# Shaping a minibinder against a DUF6471 protein

The target is a DUF6471 domain-containing protein from Alphaproteobacteria, and the sequence used may be a single domain of it. Its site is mostly helical, with a short loop, and mixes positively charged side chains with uncharged ones.

Target sequence: MKTDDKWISLVKGILRAEMTRRGITYDQLSERLAANGVNETPVNLRNKVARGGFSAAFFVQCLSVMGAVTVRLTDD

Starting binder, 93 residues: SEVIEVEVNGETVRFDLDMPVIFFDVPVGDKYYFDIEYEKKKGGEGPYKIEIFLMDKENNDVIKSRVVKARTKEELVEKLRKELKELLEWISQ

Every structure and outcome here reflects a computer prediction of the interface, not a laboratory measurement.

The binder initially meets the site mainly through its strands. Its Phe23 rests against target Arg16, Met19 and Tyr26, while its Phe53 and Met55 lie on target Arg46 and Ala50, respectively. Binder Asp25 and Asp35 form salt bridges with target Lys12 and Arg16, as do binder Glu37 and Glu51 with target Arg46. Each variant makes one or two swaps in the running best, which at first is the starting binder.

## Strand 3 and the acidic side chains

What happens on changing valine 21 to leucine, on strand 3? Predicted binding is reduced. The valine only grazes target Met19, Thr20 and the loop from Gly23 to Thr25, yet with leucine the binder cannot be placed reliably. The longer side chain may fit poorly, though such light contacts do not establish a cause.

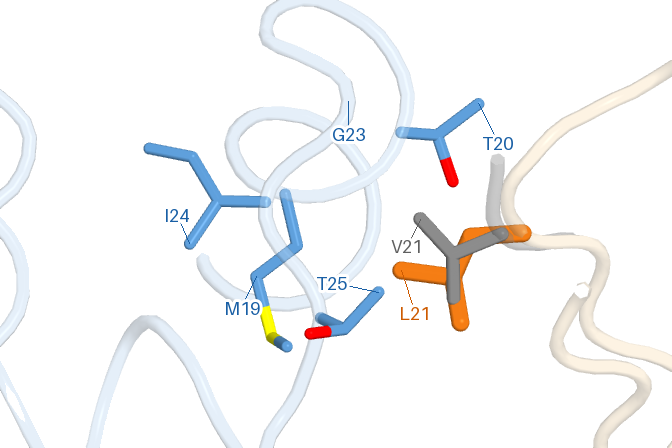
Binder valine 21 to leucine, with the old side chain gray, the new one orange, and target residues including Met19, Thr20 and Gly23 blue. Throughout, dashed lines are the polar contacts of just the one model drawn; a bond that most other predictions lack is treated as absent in the text.

Farther along the strand, how does phenylalanine 23 to leucine fare? The swap is computed to be unfavorable. The ring lies against target Arg16, Met19 and Tyr26, whereas the leucine variant has no dependable docking arrangement. Leucine is still hydrophobic, so this patch probably prefers the broad, flat face of a ring.

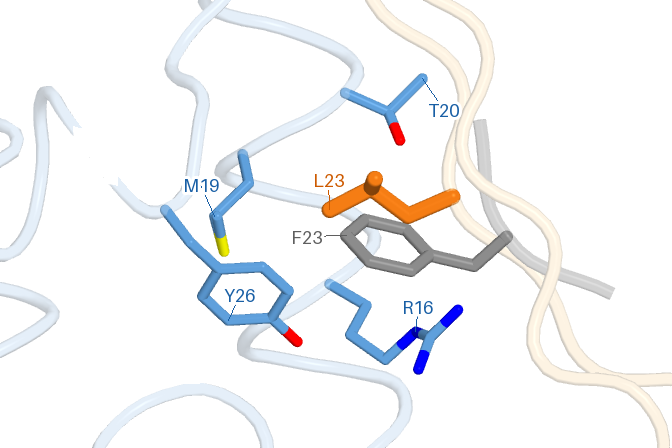
Binder phenylalanine 23 to leucine, beside target Arg16, Met19, Thr20 and Tyr26.

What of aspartate 35 to isoleucine on strand 4, together with glutamate 58 to lysine in a loop? Predicted binding is essentially unchanged, and neither swap is kept. Position 35 trades salt bridges with target Lys12 and Arg16 for packing against target Ala50. Binder Asp25 also loses its bridge to target Lys12, while binder Val21 settles onto target Met19. Position 58 only brushes the target's N-terminus either way. New nonpolar contact may offset the lost charge pairs.

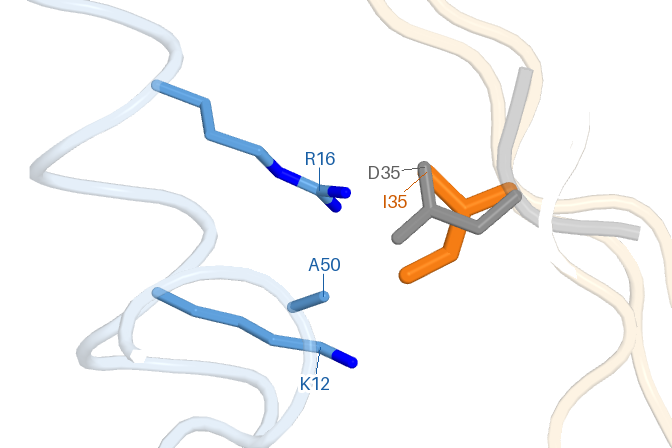
Binder aspartate 35 to isoleucine, with target Lys12, Arg16 and Ala50.

How does phenylalanine 23 to valine do alongside glutamate 51 to glutamine, on strand 5? Predicted affinity is far lower. No trustworthy complex emerges, so only the old contacts offer clues. Valine is probably too small to cover the ring's patch, and neutral glutamine cannot keep the salt bridge to target Arg46. Their shares of the loss cannot be separated.

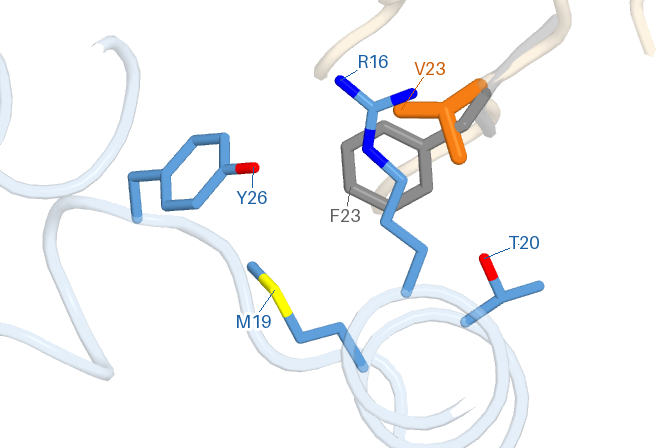
Binder phenylalanine 23 to valine, laid onto the earlier design's pose near target Arg16, Met19 and Tyr26.

And if valine 21 to phenylalanine comes with glutamate 51 to asparagine? This variant is far inferior by the score. A bulky ring replaces a side chain that skims the target loop, and position 51 loses the charge that pairs with target Arg46. Either could matter, but the binder's placement is too uncertain to tell.

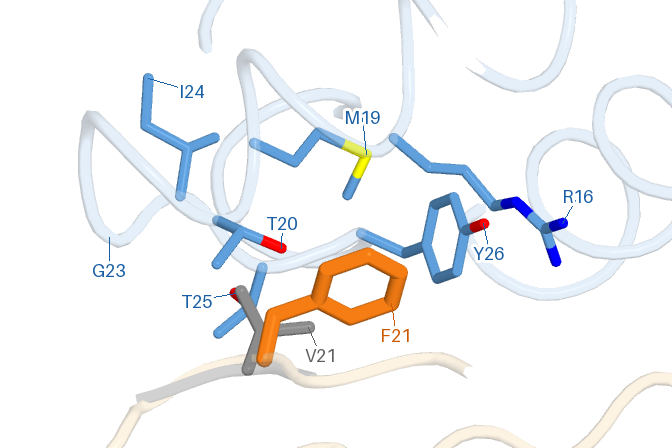
Binder valine 21 to phenylalanine, near target Met19, Thr20 and Gly23 through Tyr26.

## The loops and their neighboring strands

Does lysine 57 to histidine, in a loop, make a difference? It is predicted to be harmless but brings no gain, so it is not kept. The lysine has no lasting partner, and histidine merely grazes target Met1 and Asp5, consistent with a peripheral position.

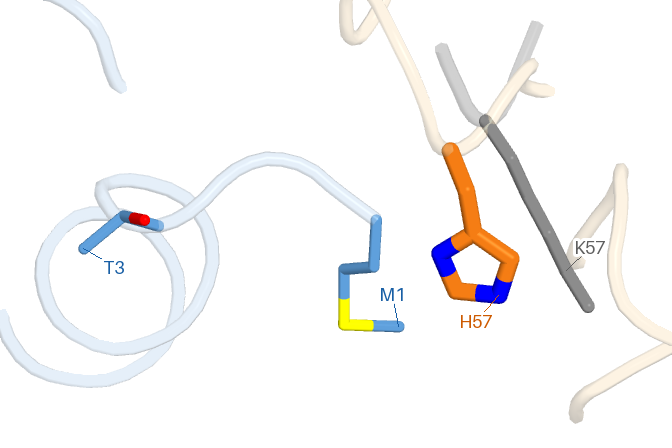
Binder lysine 57 to histidine, with target Met1 and Thr3.

What follows from glutamate 37 to arginine on strand 4, plus aspartate 56 to threonine on strand 5? Predicted binding is greatly reduced. Binder Glu37 both leans on and charge-pairs with target Arg46, while binder Asp56 has no consistent contact. The variant lacks a reliable bound position. Repulsion between the arginines is a plausible cause, although neither swap is tested alone.

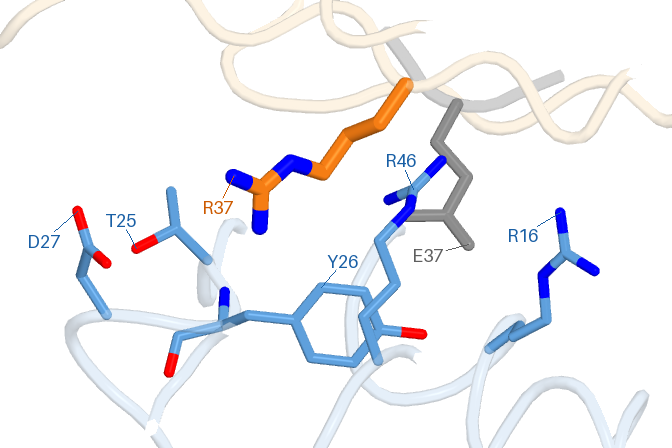
Binder glutamate 37 to arginine, among target residues including Tyr26, Asp27 and Arg46.

Back on strand 3, what does isoleucine 22 to glutamine do? Predicted affinity is far higher, and this variant becomes the running best. Both side chains make only glancing contact with target Thr20, but binder Phe53 now also rests on target Asn47 and Ala50. The polar replacement may alter how the sheet sits; the local contacts do not explain so large a gain.

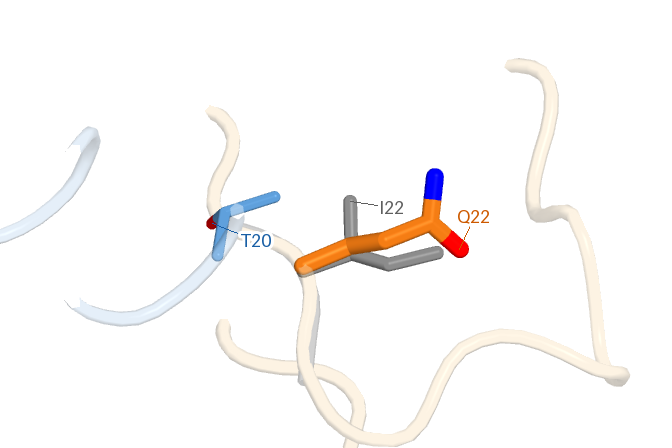
Binder isoleucine 22 to glutamine, beside target Thr20.

With binder Gln22 carried forward, how does the loop swap proline 20 to arginine fare? It is about level by the score, and proline stays. Either residue lies against target Gly23. Binder Val21 gains packing with target Thr20 and Ile24 and a backbone hydrogen bond to that threonine. However, binder Asp35 loses its bridge to target Lys12, and binder Phe53 leaves target Asn47. These shifts may cancel.

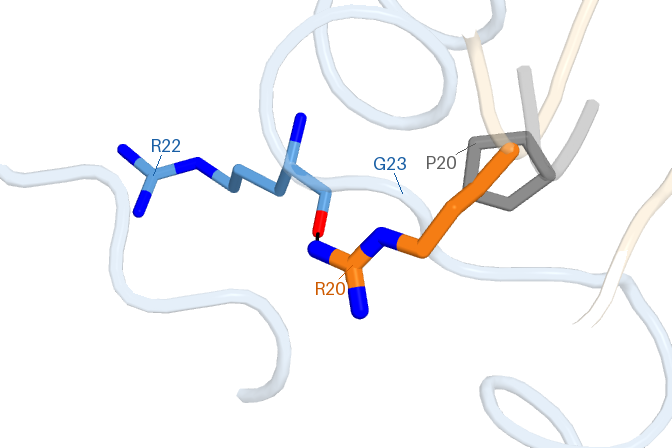
Binder proline 20 to arginine, with target Arg22 and Gly23.

## Across the face of the sheet

What comes of aspartate 35 to tryptophan together with asparagine 60 to tyrosine, on strand 6? The pair is computed to be strongly unfavorable. In the running best, binder Asp35 bridges to target Lys12, Arg16 and Arg46, and binder Asn60 hydrogen-bonds to the backbone of target Ala50 and Arg51. The rings substitute packing: tryptophan against target Tyr26, Val49 and Ala50, and tyrosine against target Ala50 and Arg51. Binder Tyr33 and Glu51 also lose polar links to the target. Added bulk seems a poor exchange for this network.

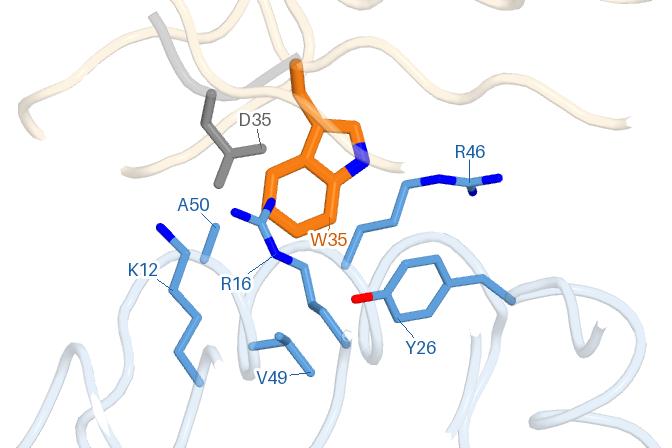
Binder aspartate 35 to tryptophan, amid target Lys12, Arg16, Tyr26, Arg46, Val49 and Ala50.

How about glutamate 51 to histidine with valine 62 to isoleucine, on strand 6? Predicted binding is improved, and both swaps join the running best. Histidine stays against target Arg46 without the salt bridge, and binder Asp35 loses its bridge to that arginine too. Isoleucine packs against target Asn47 and Arg51, which valine hardly reaches. Its extra carbon may outweigh the losses, but neither swap can take sole credit.

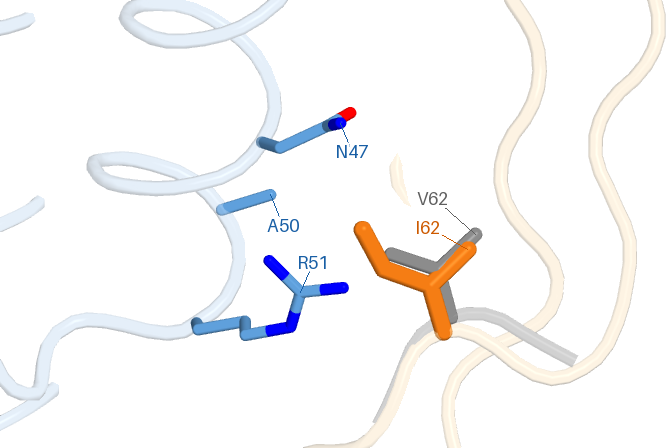
Binder valine 62 to isoleucine, with target Asn47, Ala50 and Arg51.

Where does valine 21 to tyrosine, paired with aspartate 35 to glutamate, lead? The variant is inferior by the score. Valine rests on target Gly23, whereas tyrosine spreads over target Arg16, Met19, Thr20 and Tyr26. Glutamate retains the bridges to target Lys12 and Arg16 and adds contact with target Ala50. Binder Phe23, however, loses target Met19 and Tyr26, suggesting that the rings compete for one surface.

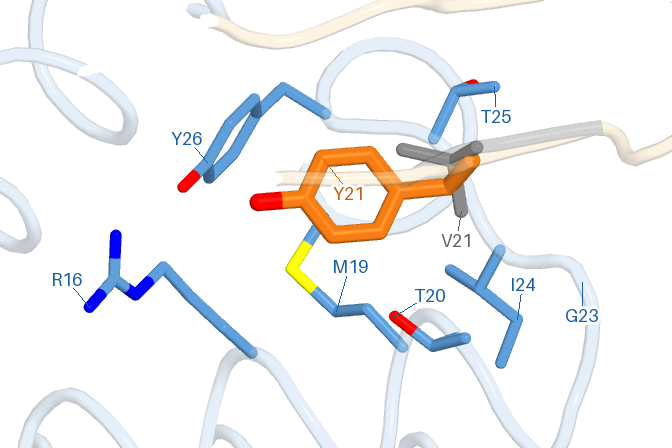
Binder valine 21 to tyrosine, near target residues including Arg16, Met19, Thr20 and Tyr26.

What is the effect of phenylalanine 23 to glutamine plus tyrosine 33 to aspartate, on strand 4? Together they are predicted to be very harmful. Glutamine still touches target Arg16 and hydrogen-bonds to target Tyr26, but lacks the ring's packing on that tyrosine and on target Met19. The short aspartate loses binder Tyr33's hydrogen bond to target Lys12 and finds no stable replacement. Both losses may contribute.

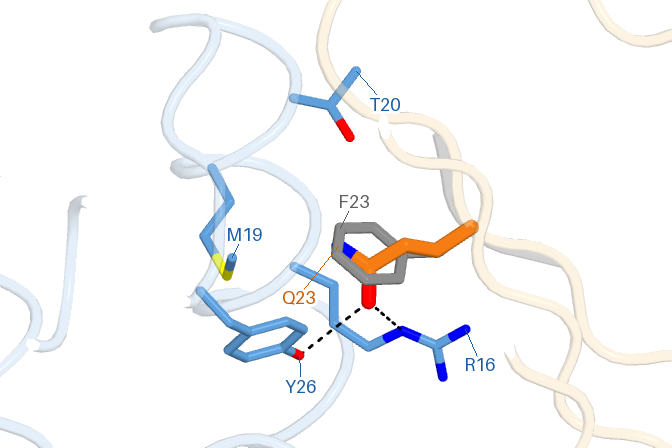
Binder phenylalanine 23 to glutamine, facing target Arg16, Met19, Thr20 and Tyr26.

## Near target Thr20 and the helix bearing target Ala50

Does methionine 19 to leucine, in the loop before strand 3, change anything? Predicted affinity is about the same, and methionine is retained. Its faint contact with target Thr20 disappears, while binder Glu58 and Asn60 pick up packing on target Lys2 and Arg51, respectively. The binder's position 19 seems to contribute little directly.

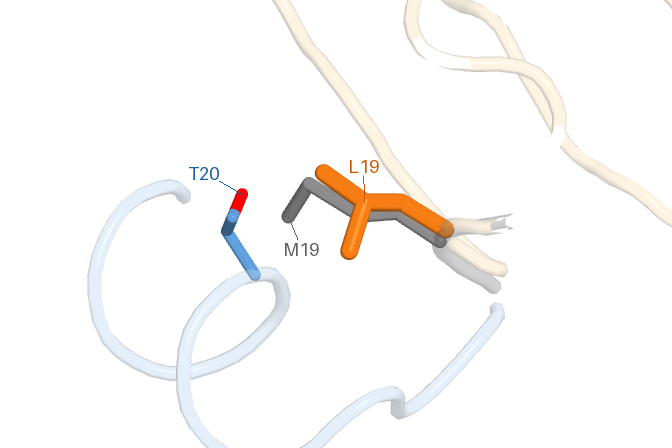
Binder methionine 19 to leucine, with target Thr20.

How does asparagine 60 to valine compare with the running best? Predicted binding is reduced. Valine packs against target Ile8 and Arg51, and binder Asp61 gains a salt bridge to that arginine, but the hydrogen bond to the arginine's backbone is gone. That bond may be worth more than the added contacts.

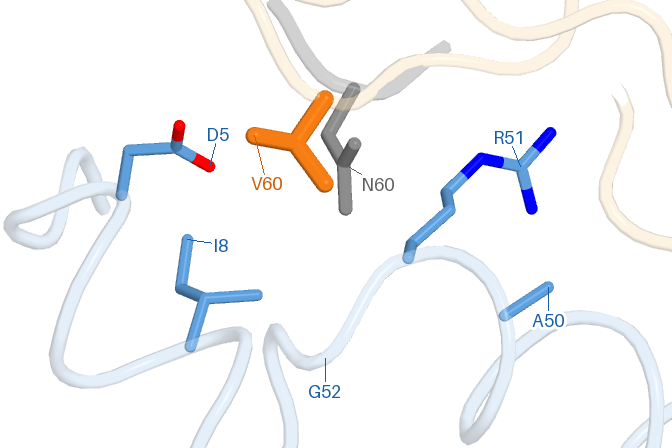
Binder asparagine 60 to valine, near target residues including Ile8, Ala50 and Arg51.

On strand 5, what does phenylalanine 53 to tryptophan bring? The swap is computed to be highly unfavorable. Tryptophan remains against target Arg46 and adds a hydrogen bond to target Asn47, but both this position and binder Met55 lose their packing on target Ala50. The larger ring probably disrupts a close fit around that small side chain.

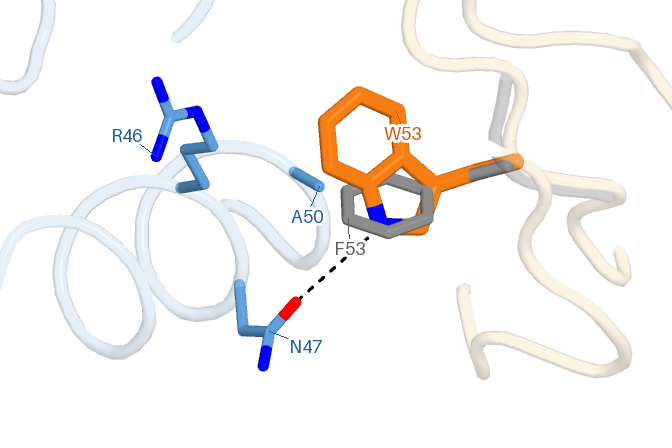
Binder phenylalanine 53 to tryptophan, beside target Arg46, Asn47 and Ala50.

## The whole interface

The overall best carries isoleucine 22 to glutamine, glutamate 51 to histidine and valine 62 to isoleucine. It is far superior to the start by the score, and its interface is predicted with confidence.

Final binder: SEVIEVEVNGETVRFDLDMPVQFFDVPVGDKYYFDIEYEKKKGGEGPYKIHIFLMDKENNDIIKSRVVKARTKEELVEKLRKELKELLEWISQ

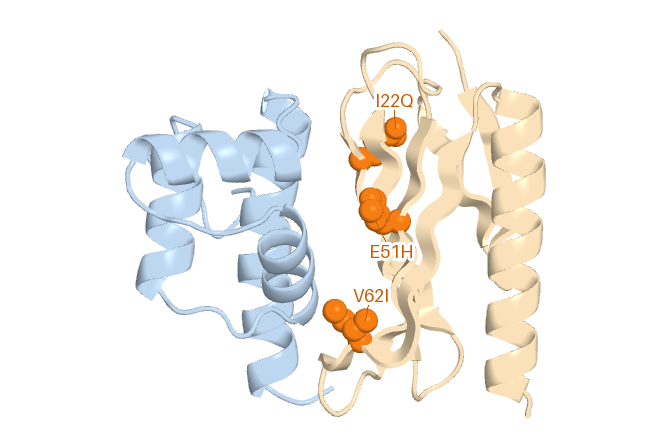
The final complex, with the target pale blue, the binder pale orange and side chains that differ from the start as orange spheres.

The predictions favor a binder built around two phenylalanines: Phe23 on target Arg16, Met19 and Tyr26, and Phe53 on target Arg46 and Ala50, supported by binder Met55. Acidic side chains complement the site's positive charge, with binder Asp25 and Asp35 facing target Lys12 and Arg16, and binder Glu37 and Glu39 facing target Arg46. Some bridges appear dispensable, since paired swaps accommodate isoleucine at binder position 35 and histidine at 51.

The favored design also has hydrogen bonds from binder Tyr33 to target Lys12 and from binder Asn60 to the backbone of target Arg51. It keeps a small valine at 21, a polar glutamine at 22, and His51 together with Ile62. The predictions argue against enlarging binder Val21 or Phe53, removing the ring at 23, or making 60 nonpolar. On the evidence of paired swaps only, they also discourage tryptophan at 35 and a positive charge at 37.